# Interface mutations in a minibinder against Paracoccaceae trigger factor

The binder covered a face of Paracoccaceae trigger factor formed by β-strands and their adjoining loops. This surface offered a hydrophobic patch on the strands and a neighbouring aromatic cluster, bordered by charged side chains.

Target sequence: MPELADFEGAWRIERIVRNAIGEDATFAGAARFVREGDVLRLTEAGQMRIGAQSFHAERQYLWQQDGGLIRLNFDDGRFFHAFDPAAPAPQAHHDCAPDLYRVGYDFSHWPDWRAEWHVTGPRKDYRMCSSYFRDAA

Starting sequence of the 64-residue binder: MRIRDEYDENVIVKITDKDGNEKEVKFGEAFEYIKDEKLQERLEMVVMNMFPKEGKVKVSVELD

The predicted pose of the binder on its target:
Amino acid sequence: MPELADFEGAWRIERIVRNAIGEDATFAGAARFVREGDVLRLTEAGQMRIGAQSFHAERQYLWQQDGGLIRLNFDDGRFFHAFDPAAPAPQAHHDCAPDLYRVGYDFSHWPDWRAEWHVTGPRKDYRMCSSYFRDAA
Amino acid sequence: MRIRDEYDENVIVKITDKDGNEKEVKFGEAFEYIKDEKLQERLEMVVMNMFPKEGKVKVSVELD
Repeated sequence: MPELADFEGAWRIERIVRNAIGEDATFAGAARFVREGDVLRLTEAGQMRIGAQSFHAERQYLWQQDGGLIRLNFDDGRFFHAFDPAAPAPQAHHDCAPDLYRVGYDFSHWPDWRAEWHVTGPRKDYRMCSSYFRDAA
Repeated sequence: MRIRDEYDENVIVKITDKDGNEKEVKFGEAFEYIKDEKLQERLEMVVMNMFPKEGKVKVSVELD
């Protein structure tokens, strides 16, 4: 099972969005966790594709140890979710009414790992699988 | 509430025109510069399907 420090460094991301009520999308890019004191700053950046169109996108999160949990905040410090990396099937949710974000993590093939999201709401119904692969450096 | 309103405060769109001029605008304002209806729809879908509305996201679009 990974500890917070095990995420530090560079990762390649492949992400697939299966949308029940719209077009599917993909994302290919990179994640970098950079240590800033007790926090790892995660920057994810890359190319999103939907149909024939491509968009560059980037976003940051803050990861930190919170007792037995790994806690994620948005880049402005607001709480996102937390998960237990030692659980057999770590799960969490984020309630952003009227939408609900549910996530399951899979660390069983470490250093490769995945996060699978199921997002539901009045205008959202999609599943997103993000796969992370450590860069060969 | 419309997706454009919901994400307006947290999504910044960098628009590059065909001459290479760049500007950064809020999500809702981007649709004043993007006139292609399919591109508008896909930008909304990508943002809605890949990001919660909290936190900051930057998305870049190149116009034809």

All structures and changes in binding described here were computed, not measured.

Initially, the binder's third helix lay across target Val17, Met48, Ile50 and Phe55. The following loop reached target Arg59, Phe74, Phe80, His94 and Tyr101, and the binder's third strand paired with the target backbone at His56 and Glu58. Each step mutated the parent sequence, meaning the best binder up to that point.

## 1. Glu6Arg, Phe51Leu and Pro52Val

For the Glu6Arg, Phe51Leu and Pro52Val variant, predicted affinity held steady. Arg6 formed a salt bridge with target Asp99, replacing a like-charge approach. Leu51 exchanged packing against target Arg59 for backbone hydrogen bonds to target Tyr101 and Lys124. Val52 stayed in the aromatic cluster but lost the backbone bond to target Arg59. These gains and losses may have cancelled, and the parent sequence was kept.

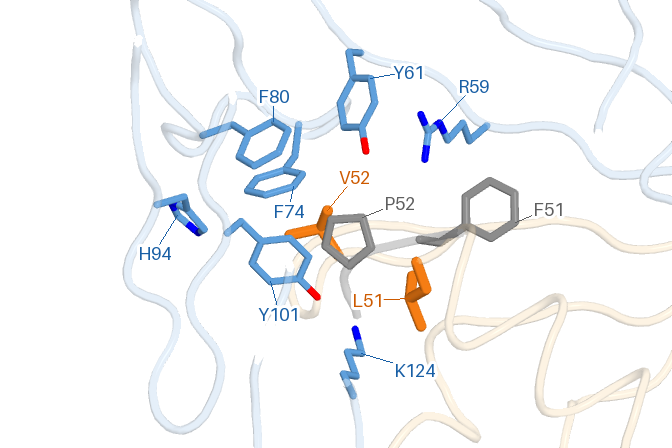
Pro52Val and Phe51Leu, with old side chains in gray and new ones in orange, near target Arg59, Phe74, Phe80 and Tyr101 in blue. Each close-up shows one of several predicted models, with close polar atoms joined by dashes; a bond that most other predictions lack is treated as absent in the text.

## 2. Arg42Lys

Arg42Lys was predicted to leave binding essentially untouched. At this third-helix position, lysine preserved both the salt bridge to target Glu23 and the contacts with target Ile50, Gln53 and Phe55. Either long, positive side chain appeared to suit the site, and Arg42 was retained.

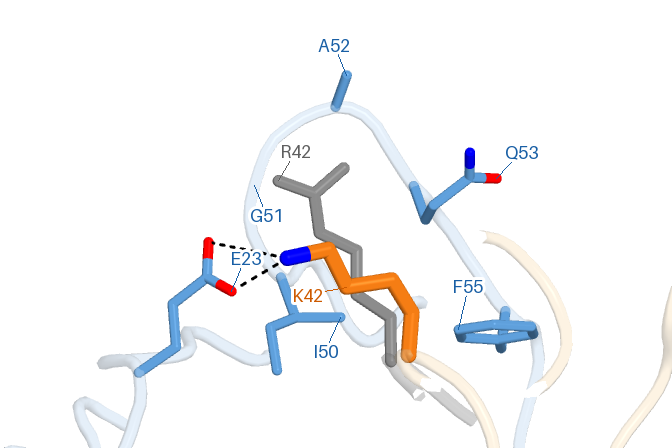
Arg42Lys beside target Glu23, Ile50, Gln53 and Phe55.

## 3. Arg42Phe

Once Arg42Phe was introduced, the design became a much weaker binder in the model. The ring still lay against target Ile50, Gln53 and Phe55, but the salt bridge to target Glu23 vanished, as did some contacts elsewhere. Given the tolerance for lysine, the positive charge probably mattered. The mutation was discarded.

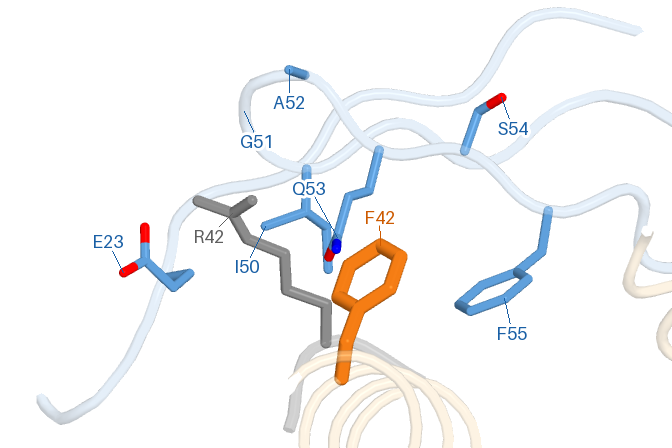
Arg42Phe with target Glu23, Ile50, Gln53 and Phe55.

## 4. Glu54Ala

On evaluation, the Glu54Ala variant was predicted to bind far more weakly than the parent sequence. From the binder's loop, Glu54 had hydrogen-bonded to target His94, made a backbone bond with target Arg59 and rested against target Phe74, Arg78 and Cys96. Alanine kept only the Phe74 contact, presumably lacking the necessary reach and polarity. Glu54 was retained.

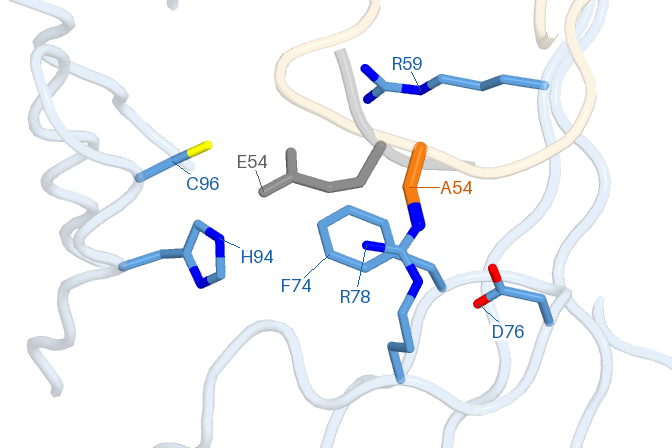
Glu54Ala among target Arg59, Phe74, Arg78, His94 and Cys96.

## 5. Phe51Glu, Glu54Gln and Val57Trp

Checked in silico, Phe51Glu, Glu54Gln and Val57Trp together looked like a downgrade. Glu51 gained a salt bridge to target Arg59 and a hydrogen bond to target Tyr61, while Trp57, on the third strand, added contact with target Ala57. Gln54, although similar in size to glutamate, lost the bond to target His94. That loss may have outweighed the gains, but its effect was not isolated. The set was dropped.

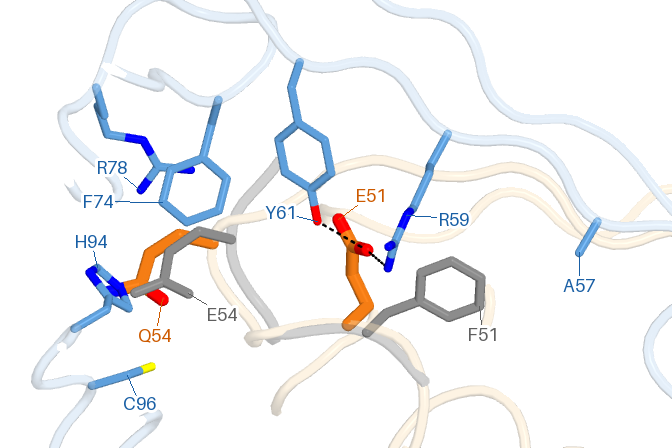
Glu54Gln and Phe51Glu near target Arg59, Tyr61, Phe74 and His94.

## 6. Met50Phe

The prediction for Met50Phe was that binding went up. At the end of the third helix, methionine had touched target Arg15, Val17, Phe27 and Met48. Phenylalanine kept Val17 and Met48 and exchanged the others for target Ala25 and Tyr126. A rigid ring plausibly fitted this hydrophobic patch better than a flexible chain, even though some peripheral contacts with target Arg123 and Lys124 were lost. This variant became the parent sequence.

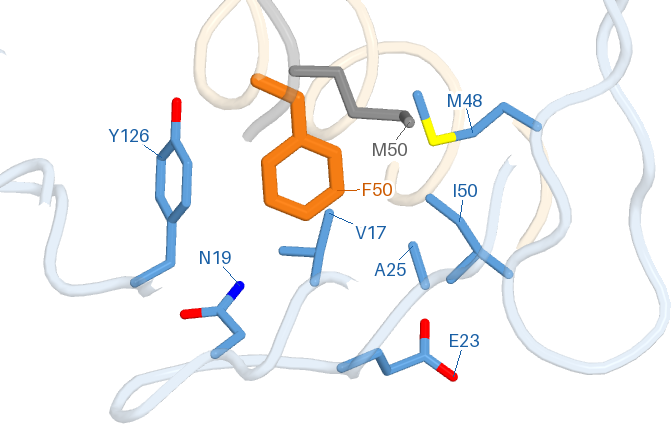
Met50Phe beside target Val17, Ala25, Met48 and Tyr126.

## 7. Met45Leu

For the Met45Leu variant, computed affinity stayed about level. Both side chains leaned from the third helix onto target Ile50, suggesting that either hydrophobic residue sufficed. Met45 was kept.

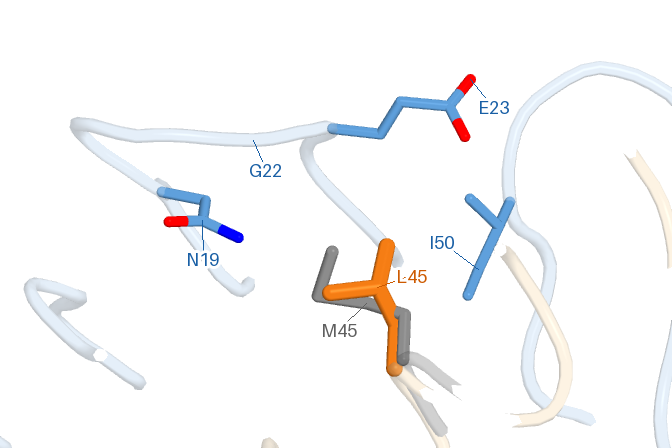
Met45Leu near target Asn19, Gly22, Glu23 and Ile50.

## 8. Glu54Pro

With Glu54Pro, binding was expected to be severely compromised. Proline touched target Phe74 and Arg78 but gave up the hydrogen bond to target His94, the backbone bond with target Arg59 and the contact with target Cys96. As with alanine, removal of the carboxylate was a likely cause. The mutation was not adopted.

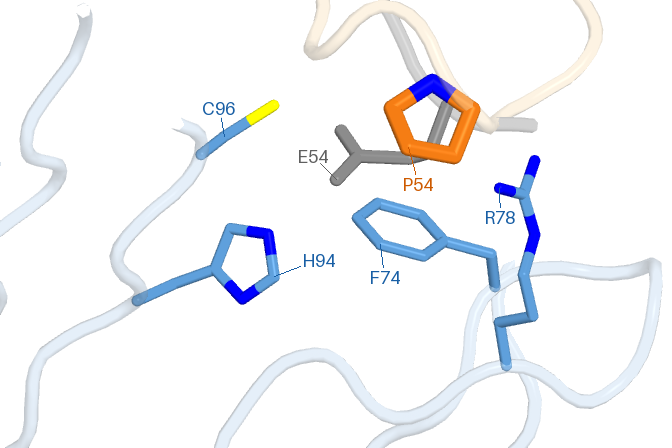
Glu54Pro among target Phe74, Arg78, His94 and Cys96.

## 9. Asn49Phe, Glu54Pro and Val59Ile

Once Asn49Phe, Glu54Pro and Val59Ile were introduced, modelled binding weakened. Phe49, on the third helix, traded hydrogen bonds with target Arg123 and Tyr126 for packing around target Val17, Ala25 and Met48, while binder Phe50 lost its hold on target Val17 and Ala25. The adjacent rings may have competed for one patch. Pro54 again lacked the bond to target His94, and Ile59 touched target Phe55 as valine had. None was carried forward.

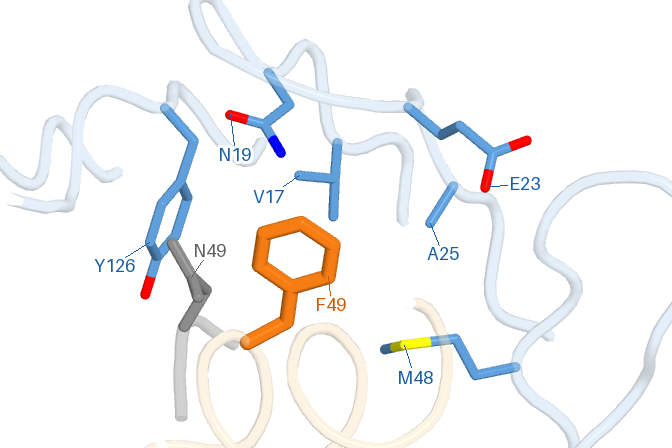
Asn49Phe, with the old binder laid onto the new pose, near target Val17, Asn19, Ala25, Met48 and Tyr126.

## 10. Lys53Arg

The Lys53Arg variant was computed to bind about as strongly as the parent sequence. Arginine preserved this loop position's contact with target Cys96 and added hydrogen bonds to the backbone of target Cys96 and Ala97. The extra bonds brought no evident benefit, so Lys53 stayed.

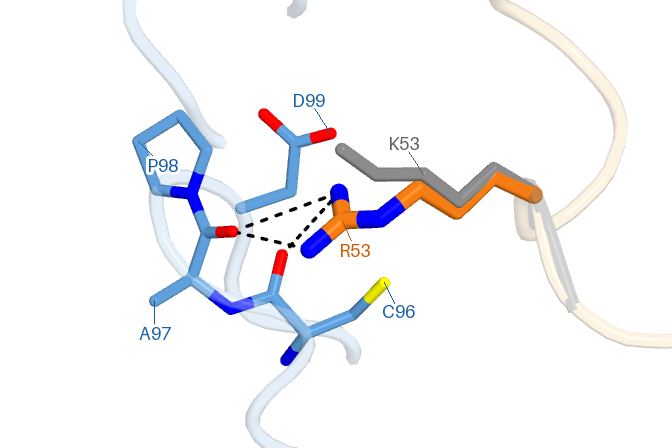
Lys53Arg beside target Cys96, Ala97, Pro98 and Asp99.

## 11. Asp36Ser, Glu41Lys and Glu54Pro

In silico, the combination of Asp36Ser, Glu41Lys and Glu54Pro looked like a large downgrade. Binder positions 36 and 41 had no persistent contact with the target before or after mutation. Pro54 touched only target Phe74, and its effect alone in step 8 could account for a decline of this size. The parent sequence was unchanged.

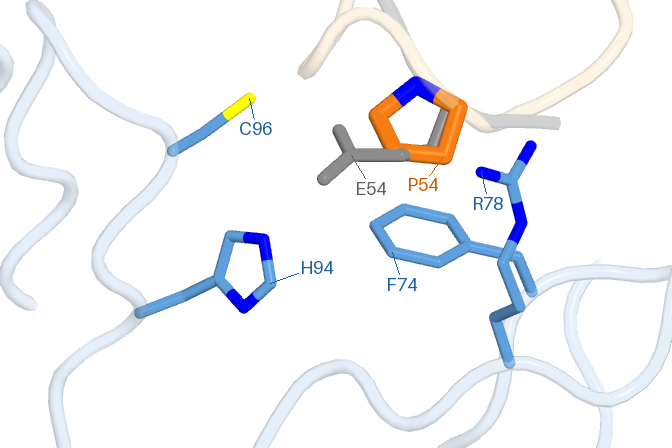
Glu54Pro with target Phe74, Arg78, His94 and Cys96.

## 12. Phe51Ala, Glu54Lys and Val59Ile

For Phe51Ala, Glu54Lys and Val59Ile, predicted binding was down. Ala51 lost the phenylalanine's contacts with target Ala57, Arg59 and Tyr101. Lys54 lost the bond to target His94 and brought a positive side chain against target Arg78, whereas Ile59 added contact with target Ala57. Either loop mutation could have been responsible, and the set was rejected.

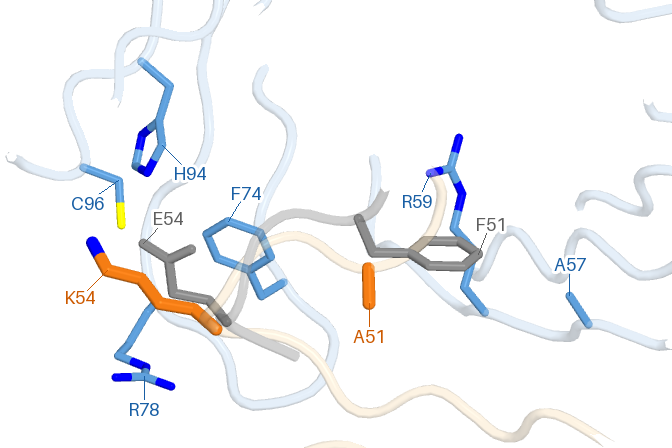
Glu54Lys and Phe51Ala near target Ala57, Arg59, Arg78 and His94.

## 13. Pro52Ile, Lys53Arg and Val59Ile

For the Pro52Ile, Lys53Arg and Val59Ile variant, predicted affinity improved. Ile52 kept proline's contacts with target Phe74, Phe80 and Tyr101 and also reached target Cys96. Arg53 again bonded to the backbone of target Cys96 and Ala97, and Ile59 shifted from target Phe55 to target Met48. Because Lys53Arg alone had been neutral, the gain probably involved fuller packing by one or both isoleucines, or a joint effect of the mutations. All three entered the parent sequence.

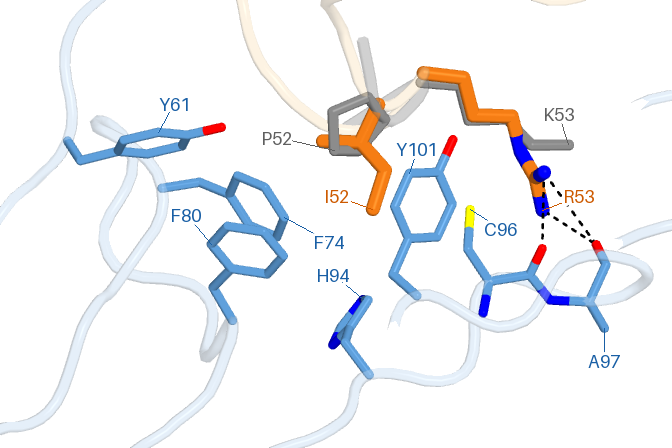
Pro52Ile and Lys53Arg among target Phe74, Phe80, Cys96, Ala97 and Tyr101.

## 14. Leu39Ile, Arg42Gly and Glu54Ile

Together, Leu39Ile, Arg42Gly and Glu54Ile were expected to compromise binding heavily. Ile39 maintained the helix's contact with target Phe55. Gly42, however, lost the salt bridge to target Glu23 and only grazed target Ile50 and Phe55, while Ile54 lost target His94 and Cys96. Both losses echoed earlier single mutations, and glycine may also have destabilized the helix. The variant was discarded.

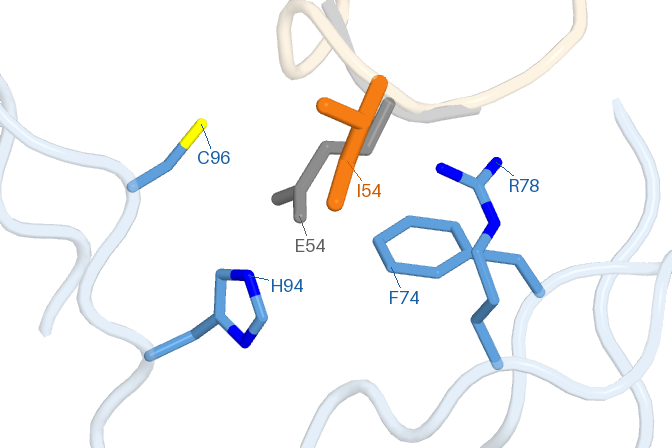
Glu54Ile beside target Phe74, Arg78, His94 and Cys96.

## 15. Glu6Tyr

Once Glu6Tyr was introduced, the design became a weaker predicted binder. In this parent sequence, Glu6 on the first helix sat near target Asp99 but also formed salt bridges with target Arg123 and Lys124. Tyrosine instead touched target Pro98 and hydrogen-bonded to Asp99, apparently too little to replace the charge pairs. Glu6 was retained.

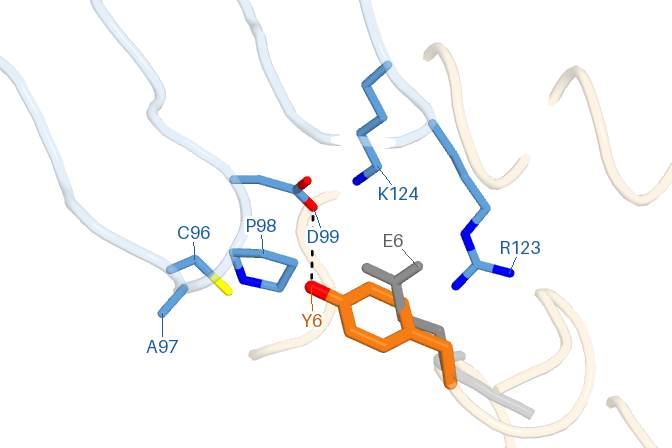
Glu6Tyr near target Pro98, Asp99, Arg123 and Lys124.

## 16. Met1Phe, Val46Ala and Glu54Tyr

The Met1Phe, Val46Ala and Glu54Tyr variant was computed to bind far more weakly than the parent sequence. Phe1 lost the backbone bond to target Arg123. Ala46, on the third helix, still met target Phe55 but no longer reached target Met48 or Ile50, and Tyr54 made no bond to target His94. These contributions could not be separated, and none of the mutations was kept.

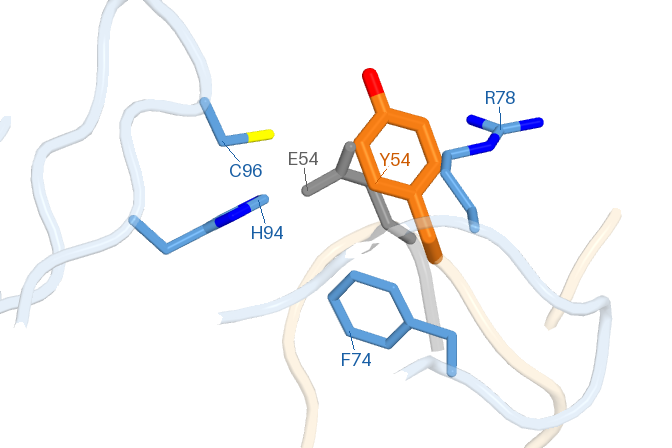
Glu54Tyr among target Phe74, Arg78, His94 and Cys96.

## Final design and target preferences

The best design arose in step 13. It carried Met50Phe, Pro52Ile, Lys53Arg and Val59Ile and was predicted to bind better than the starting design.

Final sequence: MRIRDEYDENVIVKITDKDGNEKEVKFGEAFEYIKDEKLQERLEMVVMNFFIREGKVKISVELD

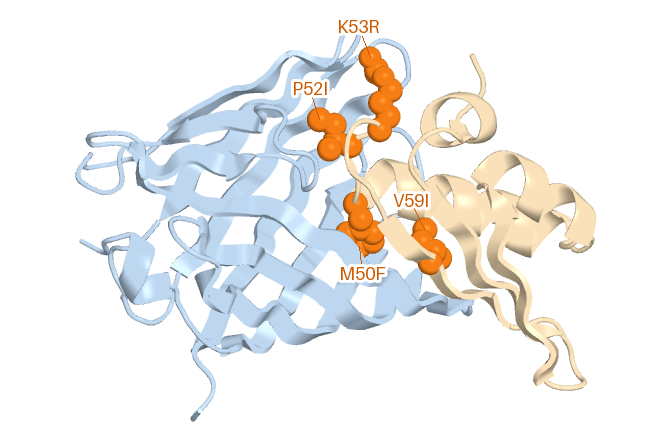
The whole final complex, with the target in pale blue, the binder in pale orange and side chains that differ from the start as orange spheres.

The predictions favored hydrophobic packing secured by specific polar contacts. The clearest preference was for glutamate at binder position 54, bonded to target His94, since every variant that replaced it lost that bond and fared worse. Position 42 favored arginine or lysine opposite target Glu23. At position 6, glutamate beat tyrosine when paired with target Arg123 and Lys124, although arginine had been tolerated in an earlier combination.

Among the binder's nonpolar positions, phenylalanine at 50, against target Val17, Ala25 and Met48, gave the only predicted gain traceable to one mutation. Isoleucine at 52, in the aromatic cluster, and at 59 was favored as part of a set with Arg53, while position 45 accepted methionine or leucine. On the weaker evidence of combined mutations, the predictions discouraged alanine at 46 or 51 and another ring at 49. Above all, they argued against replacing binder Glu54 or removing the positive charge at position 42.